# Reading a Nanobody Interface, One Mutation at a Time

## An acidic residue on a loop

D64 is the most distinctive residue of this site: an exposed acid on a loop of a bacterial ubiquitin-like domain-containing protein, the target. Around it lie L63, a greasy neighbor, and the stretch F57 to Q61, where G59 and G60 have no side chains and leave the backbone open. A71 and L72, on a helix, form the far edge.

Target: MTAVDARLPVRVMVTDVWDQVFLTVAPTTTIAELKRHALSEASKRRSVPVADYVVKFKGGQVLDESTTLAALGAVANSPFIVLPARRQPVR

The binder is a nanobody, numbered here sequentially along its chain.

Starting template: QVQLVESGGGLVQAGGSLRLSCAASGRTSSINAMGWFRQAPGKEREFVAAIRLGDGKTYYADSVKGRFTISRDNAKNTVYLQMNSLKPEDTAVYYCAASALRAVLDSADYYNYWGQGTQVTVSS

The predicted pose of the binder on its target:
């Protein structure tokens, strides 16, 4: 019998690198924290300008990134998208 | 169980100002955020501004930041949108919206209650 942490596996698509990042995080994790972790994992080299990215959940941008996964109603395997703010890539 | 009624729309010259109002009635204790969306002909409804009712924190679409101000009347269930430096591209039907969610998002899908809309027309 295994003790289960109150943590959520979530999937984060980071569009700049066309990569999915799988994270297991507490429901009290903020969107700001989730964004930072996903960008760090996807970049693999160094910190990225996190403030230049936004987070979408089920088609809507989360405007208050201090909100938690629990307050959003995220569940196990909830998908998130991290993408550059309105300024589009040149390519 | 919540009714929203907009007012204050109209015709204004570019560079001018308008103030929209949205009065909420009914079971208003169930709402946690109020805001404004707009829809121009042939376009999808887009987020303009929102205010979280618990602490008054405000959020704006980039296209209106610095020009529009959302506020609320603490004694009434009314929010306002002060629109300054209006441009022809601001022409749209403006809708008041309210959400039961504690989170604030820019998608219309997360808003439970809607007004009938008020027309704003900005002439060049």
């Amino acid at each position: 019998m295994t003790a289960v942490d109150a943590r959520l596996p979530v999937r984060v698509m980071v569009t700049d690198v066309w990569d999915q990042v799988f994270l297991t995080v507490a429901p009290t994790t903020t969107i700001a924290e989730l964004k930072r972790h996903a960008l760090s994992e996807a970049s693999k080299r160094r910190s990225v300008p996190v403030a230049d990215y936004v987070v979408k959940f089920k088609g809507g941008q989360v405007l208050d990134e201090s909100t938690t996964l629990a307050a959003l109603g995220a569940v196990a395997n909830s998908p998130f998208i991290v993408l550059p703010a309105r300024r589009q890539p040149v390519r | 169980q919540v009714q929203l009624v907009e007012s204050g729309g109209g015709l204004v010259q570019a560079g001018g100002s308008l103030r929209l109002s949205c009065a909420a009635s009914g079971r208003t204790s169930s709402i946690n955020a109020m805001g404004w969306f707009r829809q121009a002909p042939g376009k999808e409804r887009e987020f303009v501004a929102a205010i979280r009712l618990g602490d008054g924190k405000t959020y704006y679409a980039d296209s209106v930041k610095g020009r529009f101000t959302i506020s609320r009347d603490n004694a009434k269930n009314t929010v306002y949108l002060q629109m300054n430096s209006l441009k022809p591209e601001d022409t749209a039907v403006y809708y008041c919206a309210a959400s039961a969610l504690r989170a604030v998002l820019d998608s219309a899908d997360y808003y439970n209650y809607w007004g009938q809309g008020t027309q704003v027309t900005v002439s060049s």

In the starting model, R52 and K57 of the binder's second loop (CDR2) form salt bridges with D64, while Y59 packs against L63 and D64. The third loop (CDR3) covers the rest: V104 pairs with L63 through backbone hydrogen bonds, L105 and D106 sit around Q61, and Y110 reaches the backbone of F57 and K58. Framework residue F47 also rests on L63.

Structures and binding changes alike are computed predictions; no measurement has confirmed them. Each mutant is compared with the current template, which is replaced only when a mutant is predicted to bind better.

## The second loop and the body of the third

The first mutation is T58->A, in CDR2. T58 has no steady contact with the target. If T58->A is made, the binder is expected to bind the target better, so A58 enters the template. A58 makes no steady contact either, so the interface doesn't explain the gain.

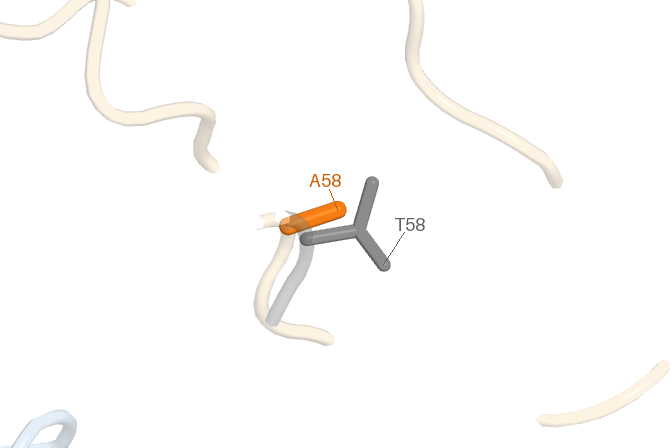
Close-up of T58->A, with the old side chain in gray and the new one in orange; no target residue (blue) is close enough to be drawn. The close-ups each come from a single predicted structure, whose polar contacts are dashed; the text counts only contacts that most of the models share.

Next comes D106->S, in CDR3. D106 hydrogen-bonds to Q61 through both its backbone and its side chain, and packs on Q61 and L63. The mutant's engagement with the target likely fades, and the template keeps D106. The new serine has no reliably modelled position. It is shorter than aspartate and uncharged, so it may replace those contacts poorly here.

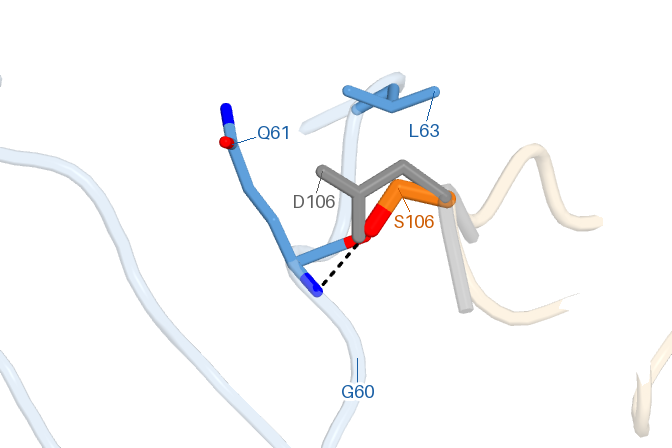
Close-up of D106->S near target residues G60, Q61 and L63.

The next mutant pairs L105->W with S107->Y. L105 packs across G60, Q61, V62 and L72 of the target, while S107 only grazes G59 and G60. Together, the mutations are predicted to weaken binding severely, and the template stands. Neither new side chain is placed with confidence. Two large aromatic rings may simply be too bulky for this stretch, though the pair can't be separated.

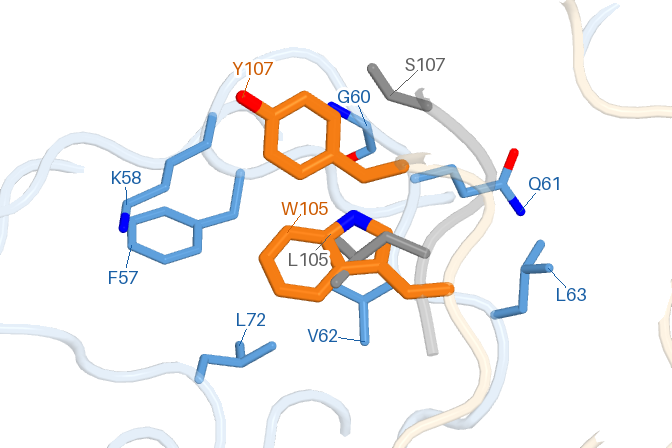
Close-up of L105->W and S107->Y, with target residues including K58, G60, Q61 and L72.

L101->V and Y110->R come together next. L101 lightly touches A71 and L72; Y110 packs on K58 and hydrogen-bonds to the backbone of F57 and K58. The mutant is predicted to grip the target far less tightly, and is not carried forward. Its pose is uncertain, but arginine would bring a positive charge close to the target's positively charged K58, a plausible source of repulsion.

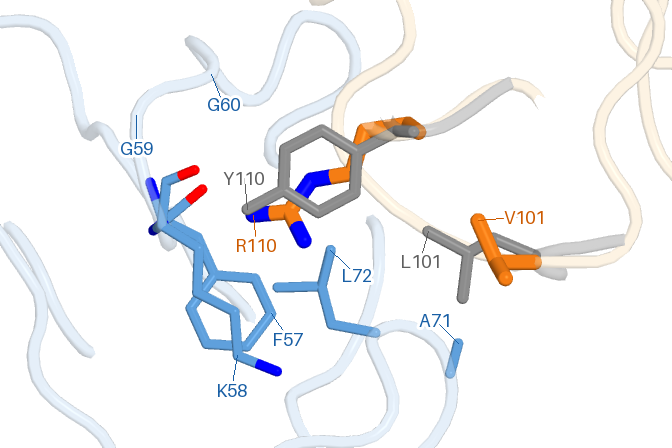
Close-up of Y110->R and L101->V, laid onto the earlier pose, near target residues F57, K58, A71 and L72.

R102->A and L105->H form the next pair. R102 skims T67 and A71, and L105 still packs on G60, Q61, V62 and L72. If both mutations are made, the binder is expected to bind the target far worse, so the template is unchanged. The model can't settle either new residue. Histidine is more polar than leucine and may suit that packed position less well, but the loss of R102 could matter too.

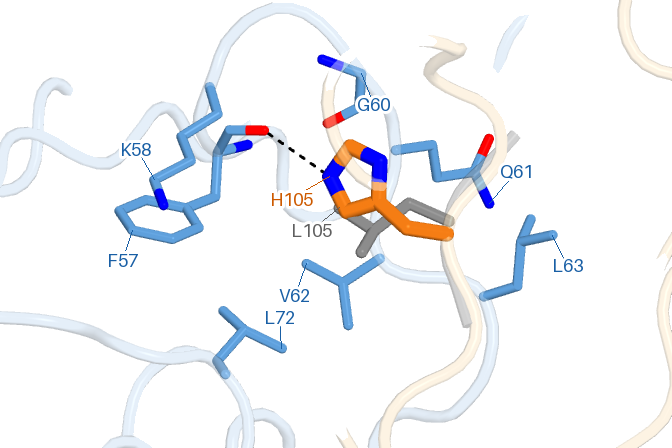
Close-up of L105->H, with target residues including G60, Q61, V62 and L72.

Position 105 changes again in L105->S, now alongside D109->L. L105 has the same packing contacts as before, and D109 has no steady contact with the target. The mutant's engagement with the target likely intensifies, and both mutations join the template. The S105 side chain hydrogen-bonds to the backbone of Q61, L109 lightly touches K58, and Y110 now packs on L72. In exchange, A103 loses its packing on T67, and D106 loses its backbone bond with Q61 and its packing on L63. A small polar side chain plausibly suits the exposed backbone, but the pair shares the credit.

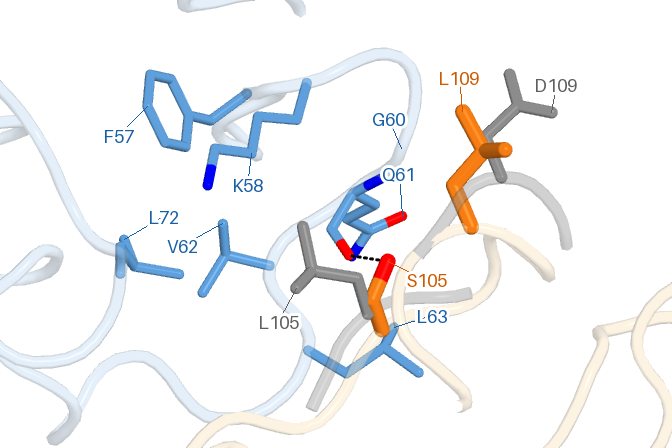
Close-up of L105->S and D109->L, with target residues including K58, Q61, L63 and L72.

A103->S and S107->H follow. A103 makes light contact with T67 and L72, and S107 with K58, G59 and G60. The pair is predicted to weaken binding severely, and the template remains as it was. Yet S103 packs on T67 and H107 packs on both glycines, so the visible contacts don't account for the loss.

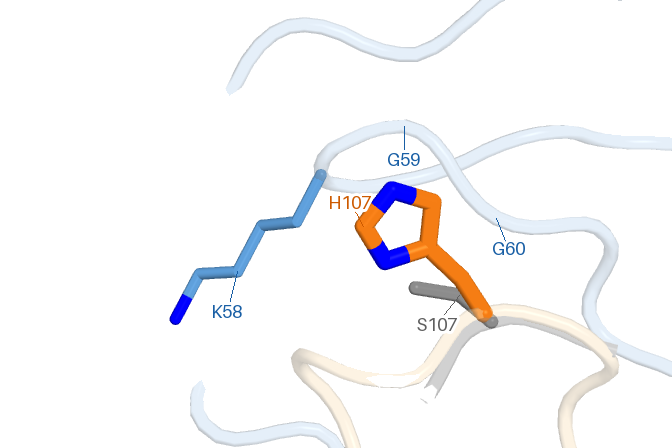
Close-up of S107->H beside target residues K58, G59 and G60.

## Charge opposite D64

K57->R returns to CDR2. In the current template's model, K57 no longer holds a steady contact with the target. The mutant is predicted to grip the target less tightly, so K57 stays. R57 only brushes D64, and R102 loses a backbone hydrogen bond to T67. Both side chains are positive, so charge alone doesn't explain the result; the lost bond may contribute.

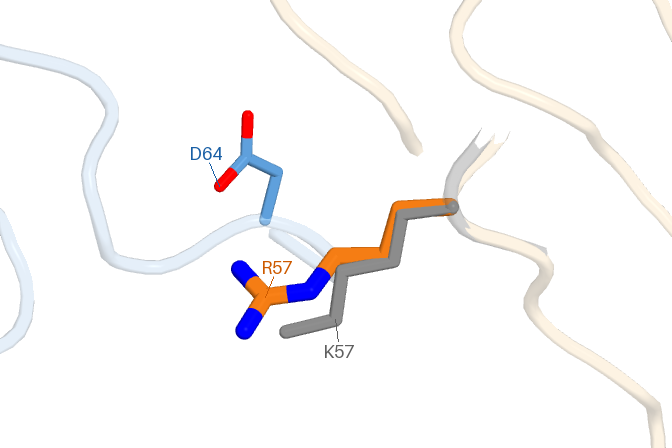
Close-up of K57->R near target residue D64.

R52->E reverses a charge in the same loop. R52 packs on D64, forms a salt bridge with it, and hydrogen-bonds to S66. If R52->E is made, the binder is expected to bind the target far worse, and R52 is retained. No dependable pose emerges for E52, but a negative side chain facing the negative D64 should repel it where arginine attracts.

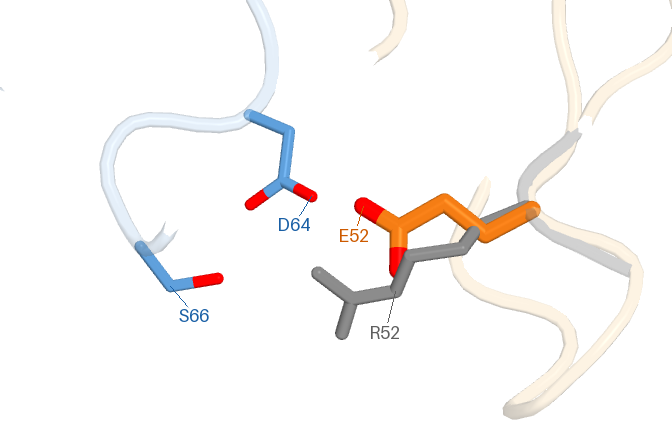
Close-up of R52->E, laid onto the earlier pose, near target residues D64 and S66.

## Around L63 and Q61

Y59->W is now combined with D106->S. Y59 packs on L63 and D64; D106 packs on Q61 and hydrogen-bonds to its backbone through the side chain. The mutant's engagement with the target likely intensifies, and both mutations enter the template. W59 keeps the packing and adds a side-chain bond to the backbone of L63. S106 bonds to Q61 through both backbone and side chain, and packs on L63. S107 gains a bond to the backbone of K58, and Y110 exchanges its bond to F57's backbone for one to L72's, while R102 loses its bond to T67. Tryptophan's large aromatic surface may help, but the pair isn't separated. The same serine at 106 was predicted to be harmful alone, in a template that still had Y59, L105 and D109.

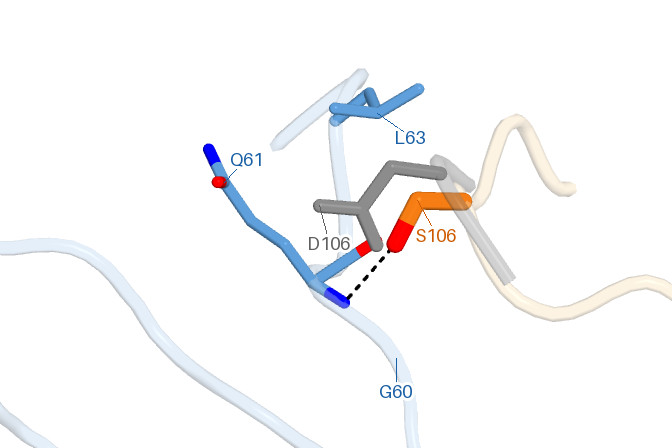
Close-up of D106->S near target residues G60, Q61 and L63.

W59->M and V104->W test the same neighborhood. W59 has the contacts just described, and V104 pairs with L63 and D64 through its backbone while packing on both. The two mutations are predicted to weaken binding severely, so neither is adopted. Neither new residue is placed reliably. Methionine lacks tryptophan's aromatic ring, and tryptophan is much larger than valine; either change could be responsible.

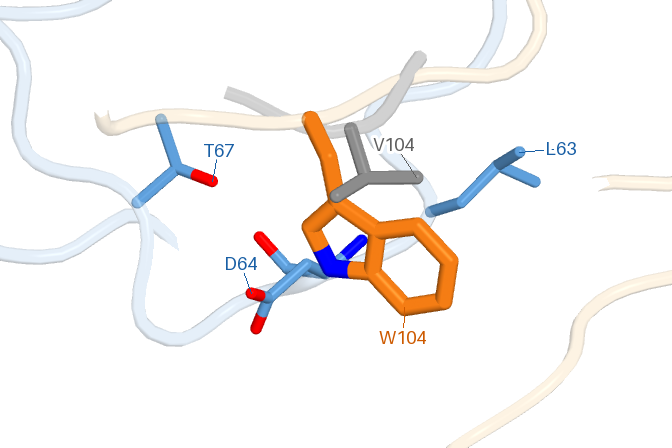
Close-up of V104->W, laid onto the earlier pose, near target residues L63, D64 and T67.

S105->G and Y110->R come next. S105 bonds to the backbone of Q61 through its side chain; Y110 packs on K58 and L72 and bonds to L72's backbone. The mutant is predicted to grip the target far less tightly, and the template holds. The new pose is unclear, but glycine has no side chain with which to make S105's bond, and arginine again puts positive charge near K58.

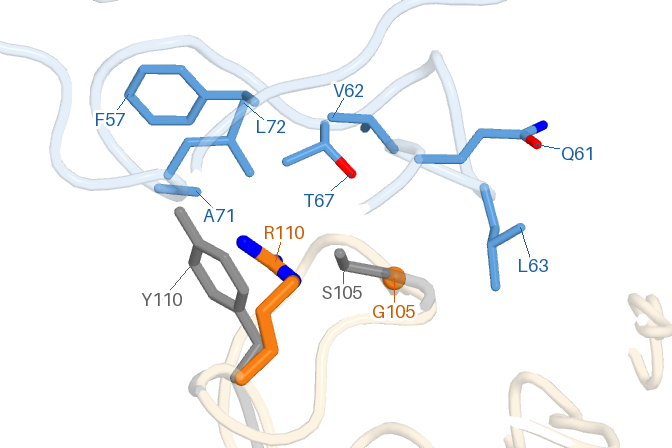
Close-up of Y110->R and S105->G, laid onto the earlier pose, with target residues including F57, Q61 and L72.

## The far end of the third loop

Y110->I isolates position 110, where tyrosine has the contacts just listed. If Y110->I is made, the binder is expected to bind the target worse, so the tyrosine stays. I110 only grazes K58 and L72. L101 gains packing on A71, and R102 a backbone bond to T67, but these don't appear to compensate. Isoleucine has neither the aromatic ring nor the hydroxyl of tyrosine, which fits the loss.

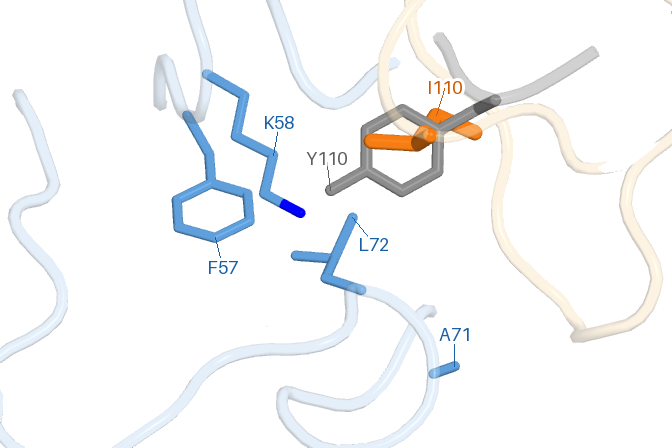
Close-up of Y110->I near target residues F57, K58, A71 and L72.

S105->D and S106->T are made together. S105 bonds to Q61's backbone; S106 bonds to Q61 through backbone and side chain and packs on L63. The mutant's engagement with the target likely fades, and both serines remain. T106 keeps its bonds and also packs on Q61, but D105 makes only light contacts. S107 loses its bond to K58, and Y110 its packing there. The lost hydrogen bonds plausibly outweigh the added packing.

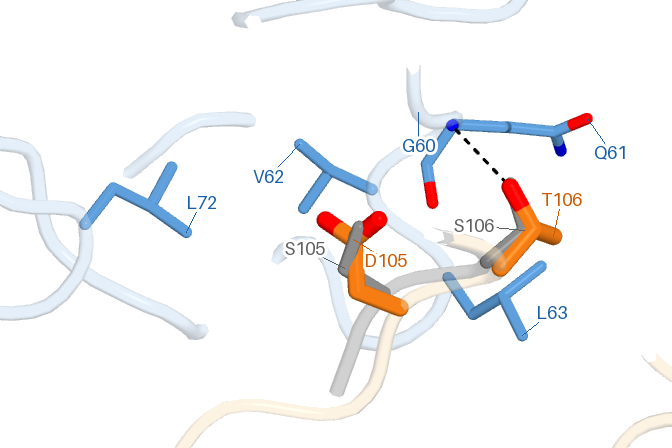
Close-up of S106->T and S105->D, with target residues including G60, Q61, L63 and L72.

## Back to R52 and V104

R52->Y is paired with L109->P. R52 forms its salt bridge with D64, and L109 touches K58 lightly. The pair is predicted to weaken binding severely, and is set aside. Neither replacement has a trustworthy position. Tyrosine lacks the positive charge that pairs with D64, although proline's rigidity could also disturb CDR3.

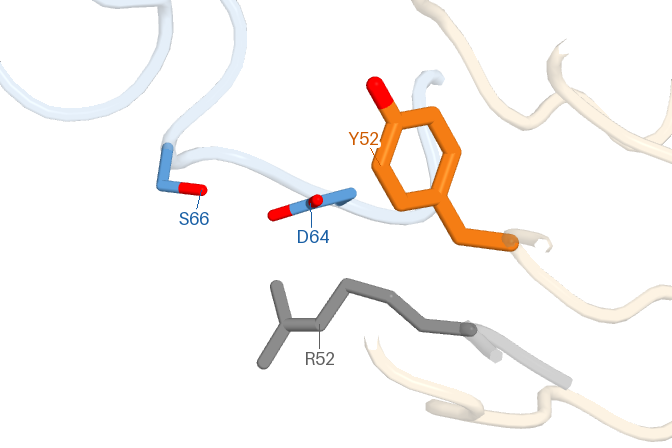
Close-up of R52->Y near target residues D64 and S66.

A103->S and V104->L follow. A103 lightly touches T67, A71 and L72, while V104 pairs with and packs on L63 and D64. The mutant is predicted to grip the target less tightly, so the template is kept. L104 preserves all of V104's contacts and S103 packs on A71 and L72, so the contacts leave the loss unexplained.

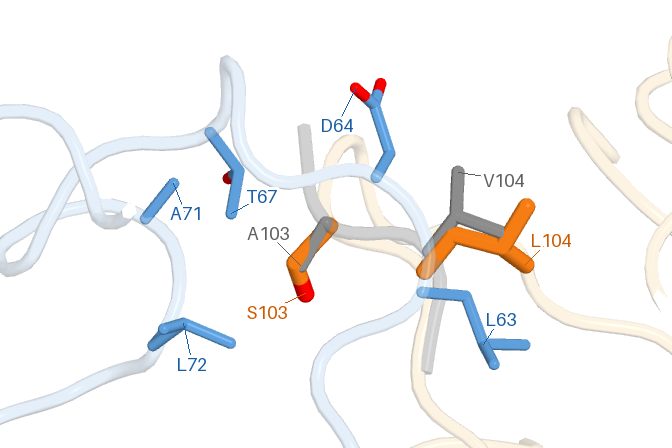
Close-up of V104->L and A103->S, with target residues including L63, D64, A71 and L72.

R52->K is joined by V104->Y. R52 and V104 have the same main contacts as before. If both mutations are made, the binder is expected to bind the target about equally well, and the template is not replaced. K52 keeps the salt bridge with D64. Y104 keeps the backbone pairing but packs only on D64, while A103 gains packing on L72. Preserving the positive charge at 52 is consistent with the steady result.

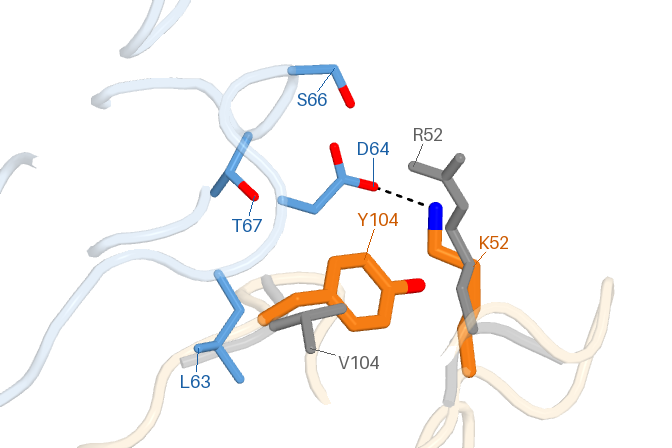
Close-up of V104->Y and R52->K near target residues L63, D64, S66 and T67.

## What this target wants from a binder

The best design overall is the template carrying T58->A, L105->S, D109->L, Y59->W and D106->S. It is predicted to bind far better than the start, with moderate confidence in its modelled interface.

Final design: QVQLVESGGGLVQAGGSLRLSCAASGRTSSINAMGWFRQAPGKEREFVAAIRLGDGKAWYADSVKGRFTISRDNAKNTVYLQMNSLKPEDTAVYYCAASALRAVSSSALYYNYWGQGTQVTVSS

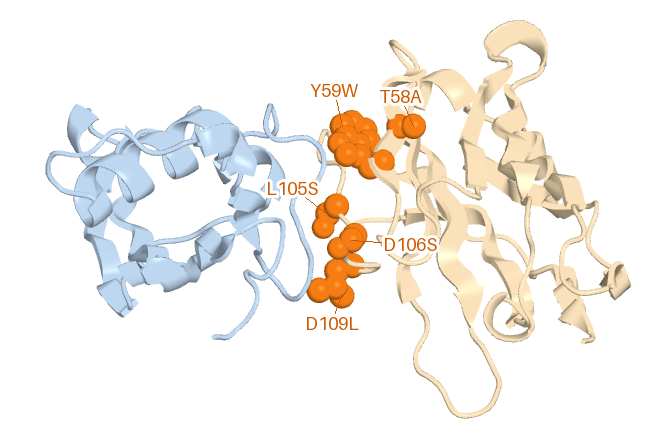
The whole final complex, with the target in pale blue, the binder in pale orange, and the side chains that differ from the start shown as orange spheres.

The predictions favor a positive side chain at 52, facing D64. Arginine and lysine both make the salt bridge, while glutamate is strongly disfavored. Tyrosine also fares badly, though only alongside L109->P. At 57, lysine is preferred to arginine, for reasons the contacts leave unclear.

Beside L63, a broad aromatic at 59 looks favorable, with tryptophan in the best design. At 104, the backbone pairing with L63 and D64 persists with valine, leucine or tyrosine, but that pairing alone doesn't secure good binding. Tryptophan there is best avoided, with the caution that it was tried only with W59->M.

Along the exposed backbone near Q61, small hydroxyl side chains at 105 and 106 do well together. Bulky tryptophan or histidine, side-chain-free glycine and charged aspartate at 105 all appear in weaker mutants, each with a partner mutation. Serine at 106 depends on its surroundings, since it is unfavorable in one template and part of a gain in another. Keeping serine at 107 also seems prudent, as both larger aromatic replacements sit in much weaker pairs.

At 110, tyrosine is favored for combining packing on K58 and L72 with a hydrogen bond. Isoleucine alone weakens predicted binding, and arginine appears in two much weaker pairs. The broad lesson is to match D64 with positive charge, cover L63 with an aromatic, and meet the open backbone with small polar groups, while remembering that added contact doesn't always mean better predicted binding.